Researcher: An arginine on a helix of the target, an NAD(P)-binding protein from leotiomyceta, meets the 79-residue minibinder through both packing and charge.

The target is MAHTSRDRFALVTGCGQGGIGEALVKEYQKRKIRALATVLPSEERSHSTEAGITCFSLDVTDEESVRELKKNIAALTDGHLDILVNNAGIAYTMTAIDTDVKEVQRMFDVNVFGPMRMVHWFHDMLINSSGTVVNIGSVGGIVPYVYGSSYNATKAALHHWSNTLRVEMAPLK

The starting binder is GMSLEKAIKLLAVFVAQIEEKAAKLGYFRVFNFAFGYEEDAEDISEEEVEEVIDSIEVTEDNVNFPDSPKLVKEALKSR

The predicted pose of the binder on its target:
Amino acid sequence: MAHTSRDRFALVTGCGQGGIGEALVKEYQKRKIRALATVLPSEERSHSTEAGITCFSLDVTDEESVRELKKNIAALTDGHLDILVNNAGIAYTMTAIDTDVKEVQRMFDVNVFGPMRMVHWFHDMLINSSGTVVNIGSVGGIVPYVYGSSYNATKAALHHWSNTLRVEMAPLK
Amino acid sequence: GMSLEKAIKLLAVFVAQIEEKAAKLGYFRVFNFAFGYEEDAEDISEEEVEEVIDSIEVTEDNVNFPDSPKLVKEALKSR
């Protein structure tokens, strides 16, 4: 029961130009939520910064990058984080029998282990804020289609991991 | 058909509004959105997306939301 609203912070991974992450940070901004966009160090960020959206470098496959981001976010928000959106993802299109496993390993590192690293480092701030984790999956994690076997496998893994995380973190009643 | 750009914007609206409803629960929560896009999907409006969102009861167990134009249209038809 507070008389004044406190700023709500939303951290979104994978906010490269033209994607879901960019659209989401702009939508949060419209809703008066302080959006914190992330892009790879090598990616353009003017699409976010020119919109007045705070933007950080982040590589979800790099533990040190995630740790550094947590430090910077904690300082900016005084330890609060209301929303984490795990959106960063990559694709690899190939038939199952022609699949290059090294490409799949890279895809798992982004699509599955990335969200795992993010939740590991940010869960304390999210729990303290009674926050929300949002995982951007794919219908391919549920329904098979040609050329999608390894990508779909990463999204199926993400969905199942996410559902298990939800059960583990459910409030005691 | 719906353009990919529009589908992405509508997903952003859908995610943000579901999160807003979830915030009222007052606990730590985890949700999945299973995004899909088909070029031949029937076009939908932001108002139609909002109508579907209004019909959704957000609970601890309701974690897989309709998030493609086809699934949104099917949800509207089943109301």

Modeller: That is target Arg31. The binder lays its first helix beside it and pairs its first strand with a target strand. All structures and binding effects here are computed, not measured.

Researcher: Does A23S give the target a stronger partner than the start?

Modeller: No, a roughly equivalent one is predicted. Either side chain on the first helix only grazes target Arg8, so the hydroxyl seems to add little. The start remains our baseline, replaced only by a better variant.

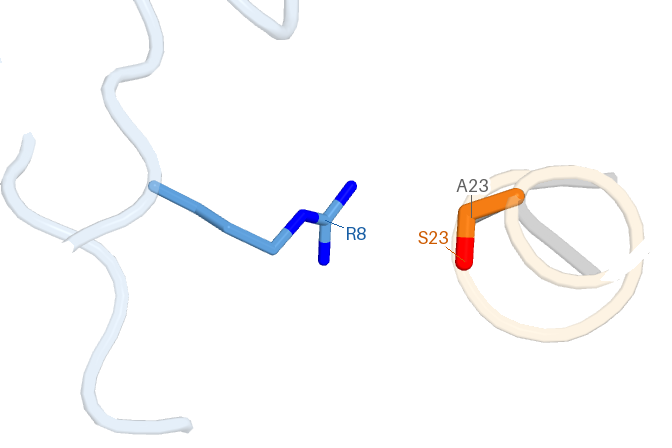
A23S beside target Arg8, with the old side chain gray, the new orange and target residues blue. These views use one predicted model apiece and draw its polar contacts as dashes; the text counts only contacts that most of the models share.

Researcher: Would Y27L strengthen the grip?

Modeller: No, the predicted grip is far weaker. Binder Tyr27, in the loop before the first strand, rests against target Lys173. The leucine variant cannot be placed reliably, so contacts don't explain the loss.

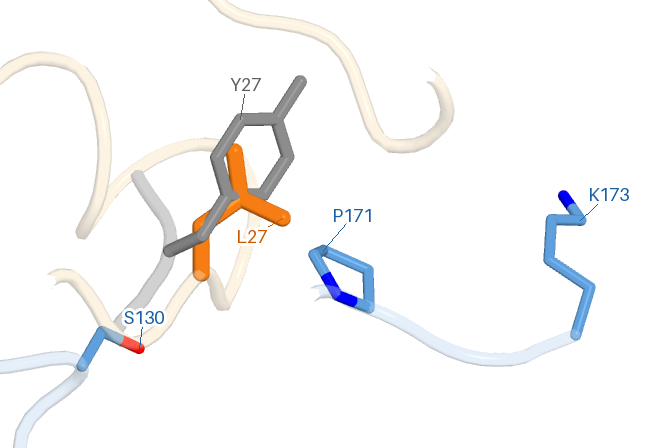
Y27L with target Ser130, Pro171 and Lys173.

Researcher: Does A16L favour binding or disfavour it?

Modeller: It disfavours it in the model. Binder Ala16 nestles against target Tyr28 and Arg31, whereas leucine meets Arg31 and Ile33. Along the same helix, binder Ala12 loses its packing, suggesting that the added bulk displaces the helix.

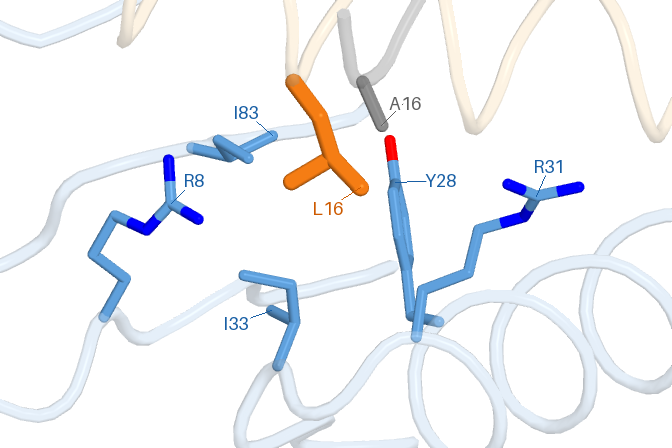
A16L near target Tyr28, Arg31 and Ile33, with the old binder laid onto the new pose.

Researcher: How does E60F affect the bound state?

Modeller: The modelled complex is greatly destabilised. Binder loop residue Glu60 forms a salt bridge with target Lys173, which phenylalanine cannot do, and no dependable arrangement emerges.

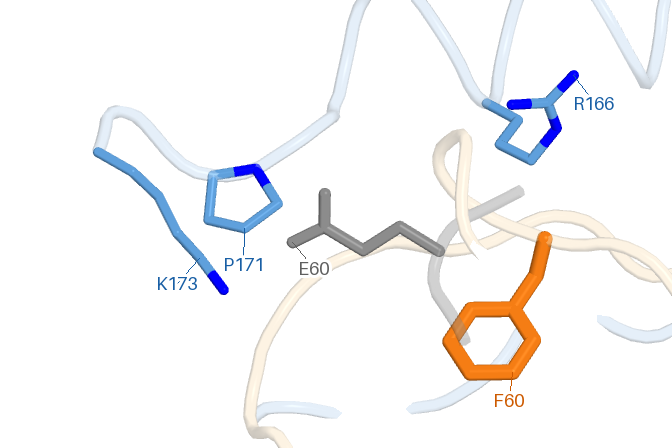
E60F laid onto the earlier pose, near target Arg166, Pro171 and Lys173.

Researcher: How does E60V alter recognition?

Modeller: Predicted recognition worsens sharply, again with uncertain placement. Large and small hydrophobes both fail, so this loop position may need charge or polarity.

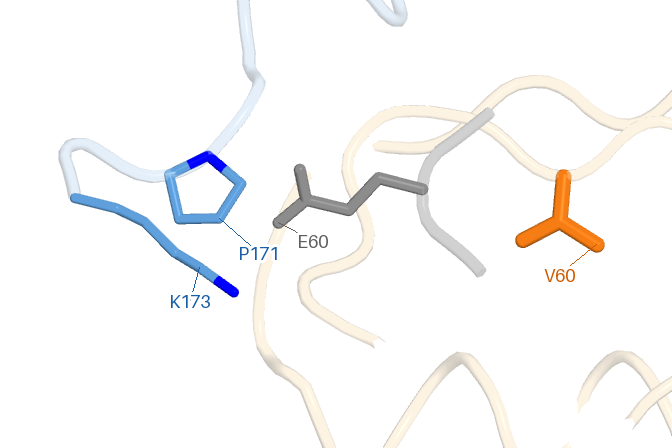
E60V laid onto the earlier pose, near target Pro171 and Lys173.

Researcher: Does A12F/F35L make a stronger partner?

Modeller: No, a far weaker one is predicted, with no trustworthy geometry. In the baseline, helix residue Ala12 fits against target Ala23 and Leu24, and strand residue Phe35 covers target Ile20. Crowding or lost packing could be responsible, but neither swap is isolated.

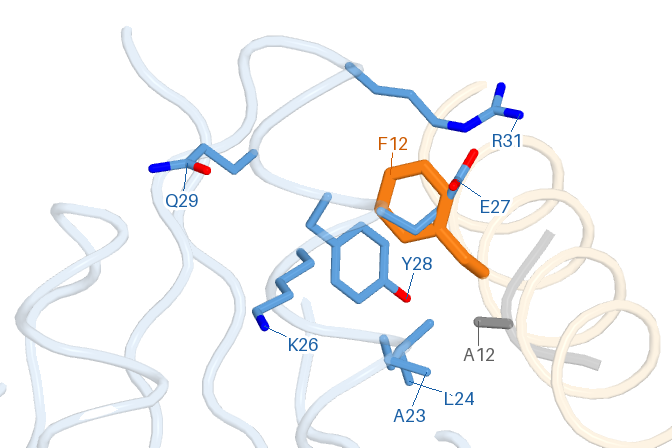
A12F laid onto the earlier pose, near target Ala23, Leu24 and Glu27.

Researcher: Would K9I/F28I tighten the hold?

Modeller: No, the computed hold is much weaker and the placement unresolved. Helix residue Lys9 hardly reaches target Ala23, while loop residue Phe28 sits among target Leu126, Ile127, Val133 and Met169. Losing that ring is a plausible cause, though the pair cannot prove it.

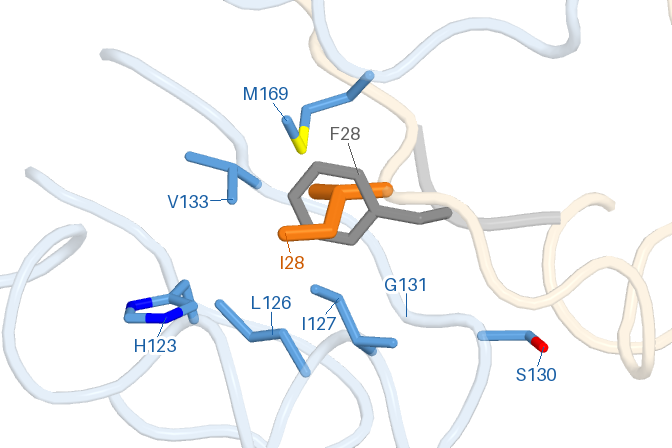
F28I among target Leu126, Ile127, Val133 and Met169.

Researcher: Is binding favoured or disfavoured by Y27G?

Modeller: Favoured, the prediction says, and this becomes the baseline. Glycine gives up the packing against target Lys173, but binder Phe35 gains a backbone hydrogen bond to target Gly137, and binder Asn64 bonds to target Asn163. Since leucine fares badly here, glycine's backbone freedom may be what helps the strand settle.

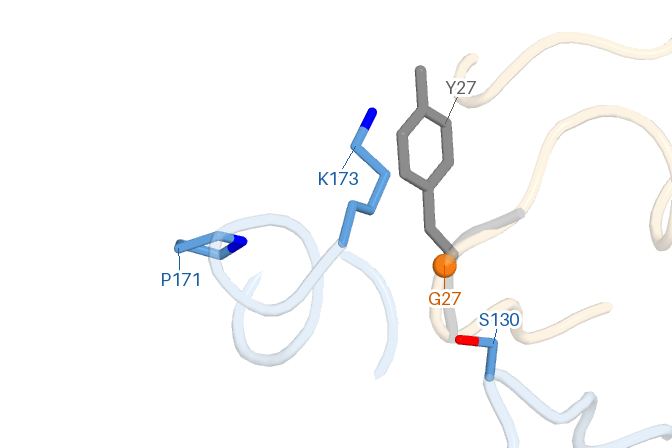
Y27G with target Ser130, Pro171 and Lys173.

Researcher: What does Q17G do to the bound state?

Modeller: It is predicted to stabilise it, and is carried forward. Helix residue Gln17 leans on target Arg31. Glycine scarcely does, and Glu50 of the binder's second helix gains a salt bridge to that arginine, perhaps because room opens up.

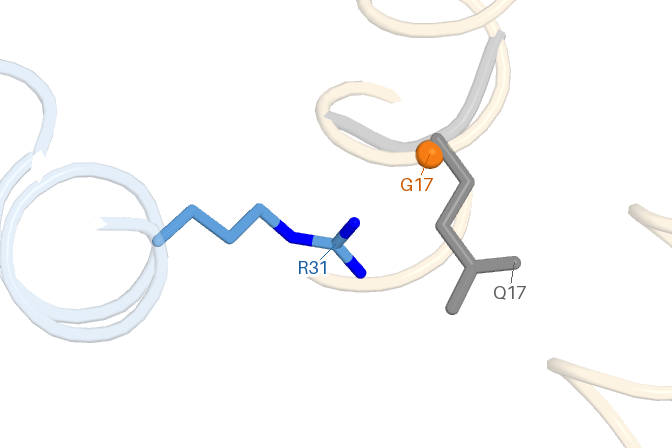
Q17G beside target Arg31.

Researcher: How does recognition respond to V13K/N32S?

Modeller: It is about unchanged in the model, so neither swap stays. On the helix, Lys13 pairs with target Glu27, which valine only brushes, but nears the like charge of target Arg31. On the strand, Ser32 trades hydrogen bonds with target Ser162 and Asn163 for one with His159. Gains and costs may cancel.

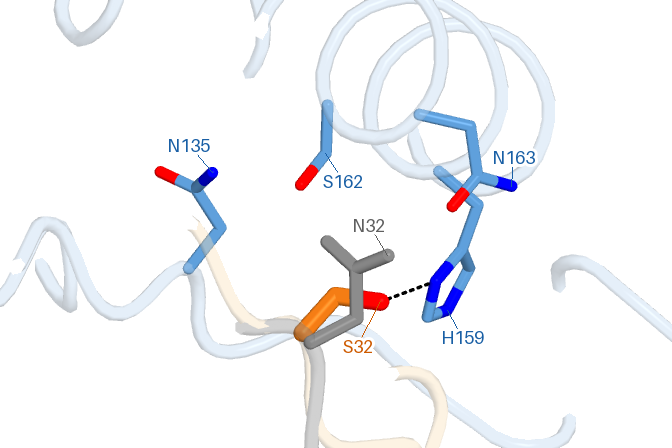
N32S with target Asn135, His159, Ser162 and Asn163.

Researcher: Does the target get a stronger partner from F31L/D67F?

Modeller: Yes, a far stronger one is predicted, and both swaps join the baseline. Binder Leu31 keeps the backbone bonds to target Val133 and Asn135 and adds packing against Thr132, while binder Phe33 gains target Ile136. On the second strand, Asp67 skims target Val139, and Phe67 makes no lasting target contact. The first strand may seat better, but neither swap can take the credit alone.

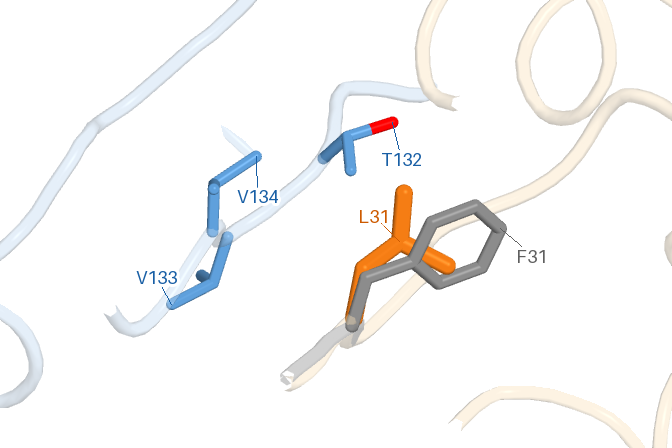
F31L against target Thr132, Val133 and Val134.

Researcher: Would N32K strengthen the grip?

Modeller: No, predicted binding stays roughly where it is. Binder Asn32 now hydrogen-bonds to target His159, and lysine substitutes packing against His159 and Ser162, apparently an even trade.

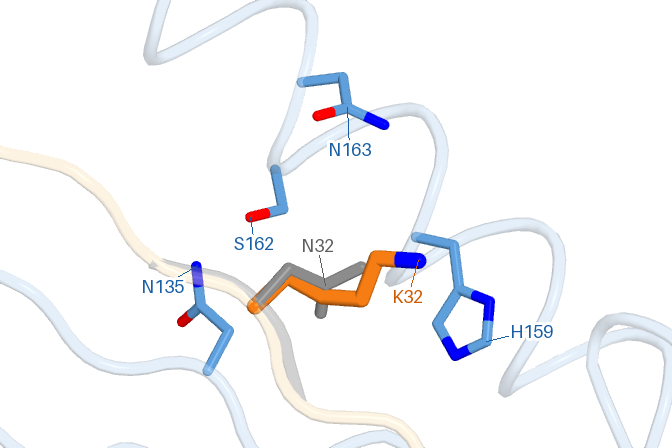
N32K near target His159 and Ser162.

Researcher: Does N32A favour binding or disfavour it?

Modeller: Neither, it seems from the model. Alanine drops the bond to target His159, but binder Asn64 switches to that histidine from target Asn163, which may compensate.

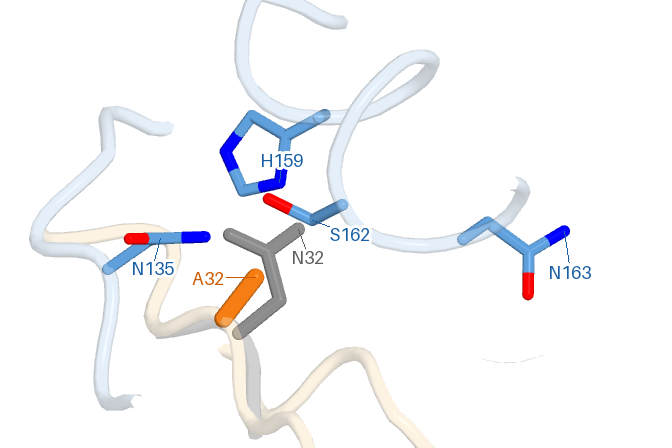
N32A near target Asn135, His159 and Ser162.

Researcher: How would you characterise the impact of E20L?

Modeller: The computed stability is essentially unaltered. Helix residue Glu20 forms a salt bridge with target Arg31, and leucine lies against it instead. Arginine's hydrocarbon stem probably makes either acceptable.

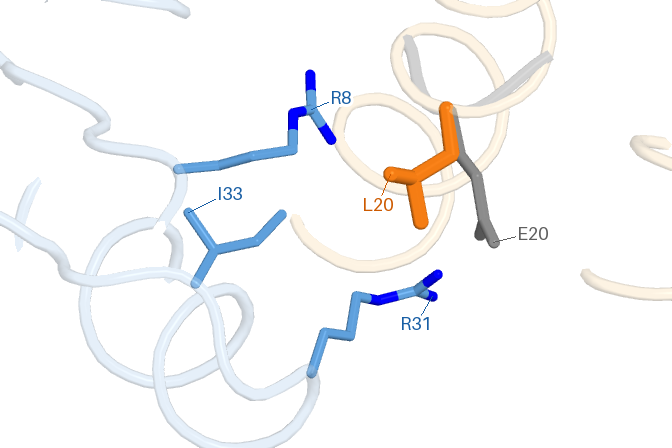
E20L with target Arg8, Arg31 and Ile33.

Researcher: How does V30L alter recognition?

Modeller: Predicted recognition is much the same. Both side chains reach from the binder strand to target Val133, Leu165 and Arg166, so this patch seems to accept extra bulk without rewarding it.

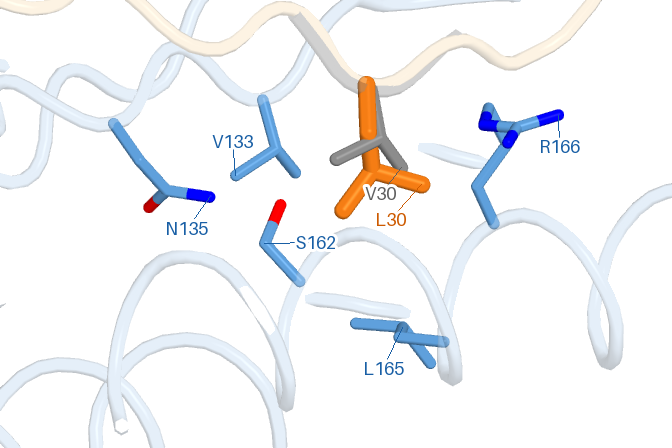
V30L against target Val133, Leu165 and Arg166.

Researcher: Does E19V make a stronger partner?

Modeller: No, a comparable one is predicted. Valine preserves this helix position's packing against target Ile83 and Thr132, suggesting that the charge is dispensable. Binder Glu20 shifts its salt bridge from target Arg31 to Arg8.

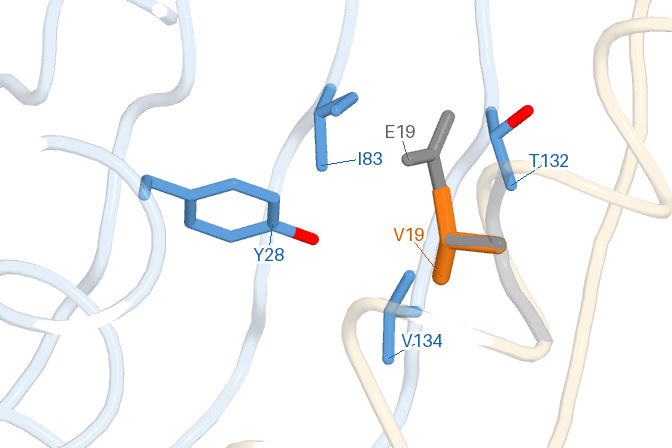
E19V with target Tyr28, Ile83, Thr132 and Val134.

Researcher: Which design comes out best overall?

Modeller: The one carrying Q17G/Y27G/F31L/D67F, predicted to bind far better than the start, with a confidently modelled interface.

Its sequence is GMSLEKAIKLLAVFVAGIEEKAAKLGGFRVLNFAFGYEEDAEDISEEEVEEVIDSIEVTEDNVNFPFSPKLVKEALKSR

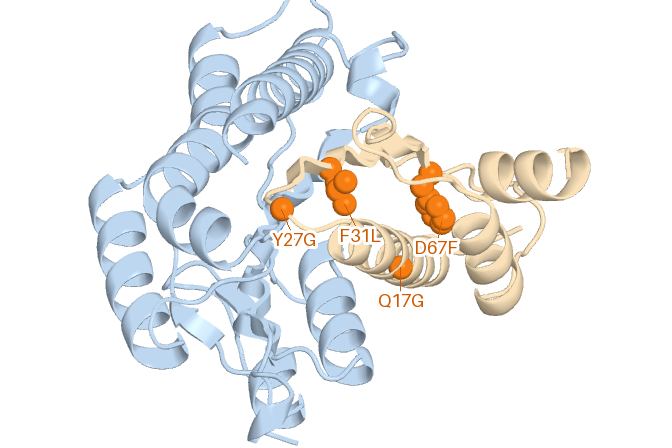
The final complex, with the target pale blue, the binder pale orange and side chains differing from the start as orange spheres.

Researcher: What does this target want from a binder?

Modeller: The predictions favour a binder strand, Arg29 to Phe35, whose backbone pairs with the target from Gly131 to Val139. Hydrophobic side chains line it: aromatic Phe28, Phe33 and Phe35, valine or leucine at 30, and Leu31, assessed only together with Phe67. On the binder helix, Ile8, Leu11, Ala12 and Val15 cover target Ile20, Ala23 and Leu24.

They also favour glycine at binder positions 17 and 27, a small residue at 16, and an acidic partner near target Arg31. Binder positions 19, 20, 23 and 32 tolerate the swaps tried. The changes to avoid are leucine at 16 or 27, the pairs A12F/F35L and K9I/F28I, and hydrophobes at 60, although Glu60's salt bridge is absent from the final model and so may not be the reason.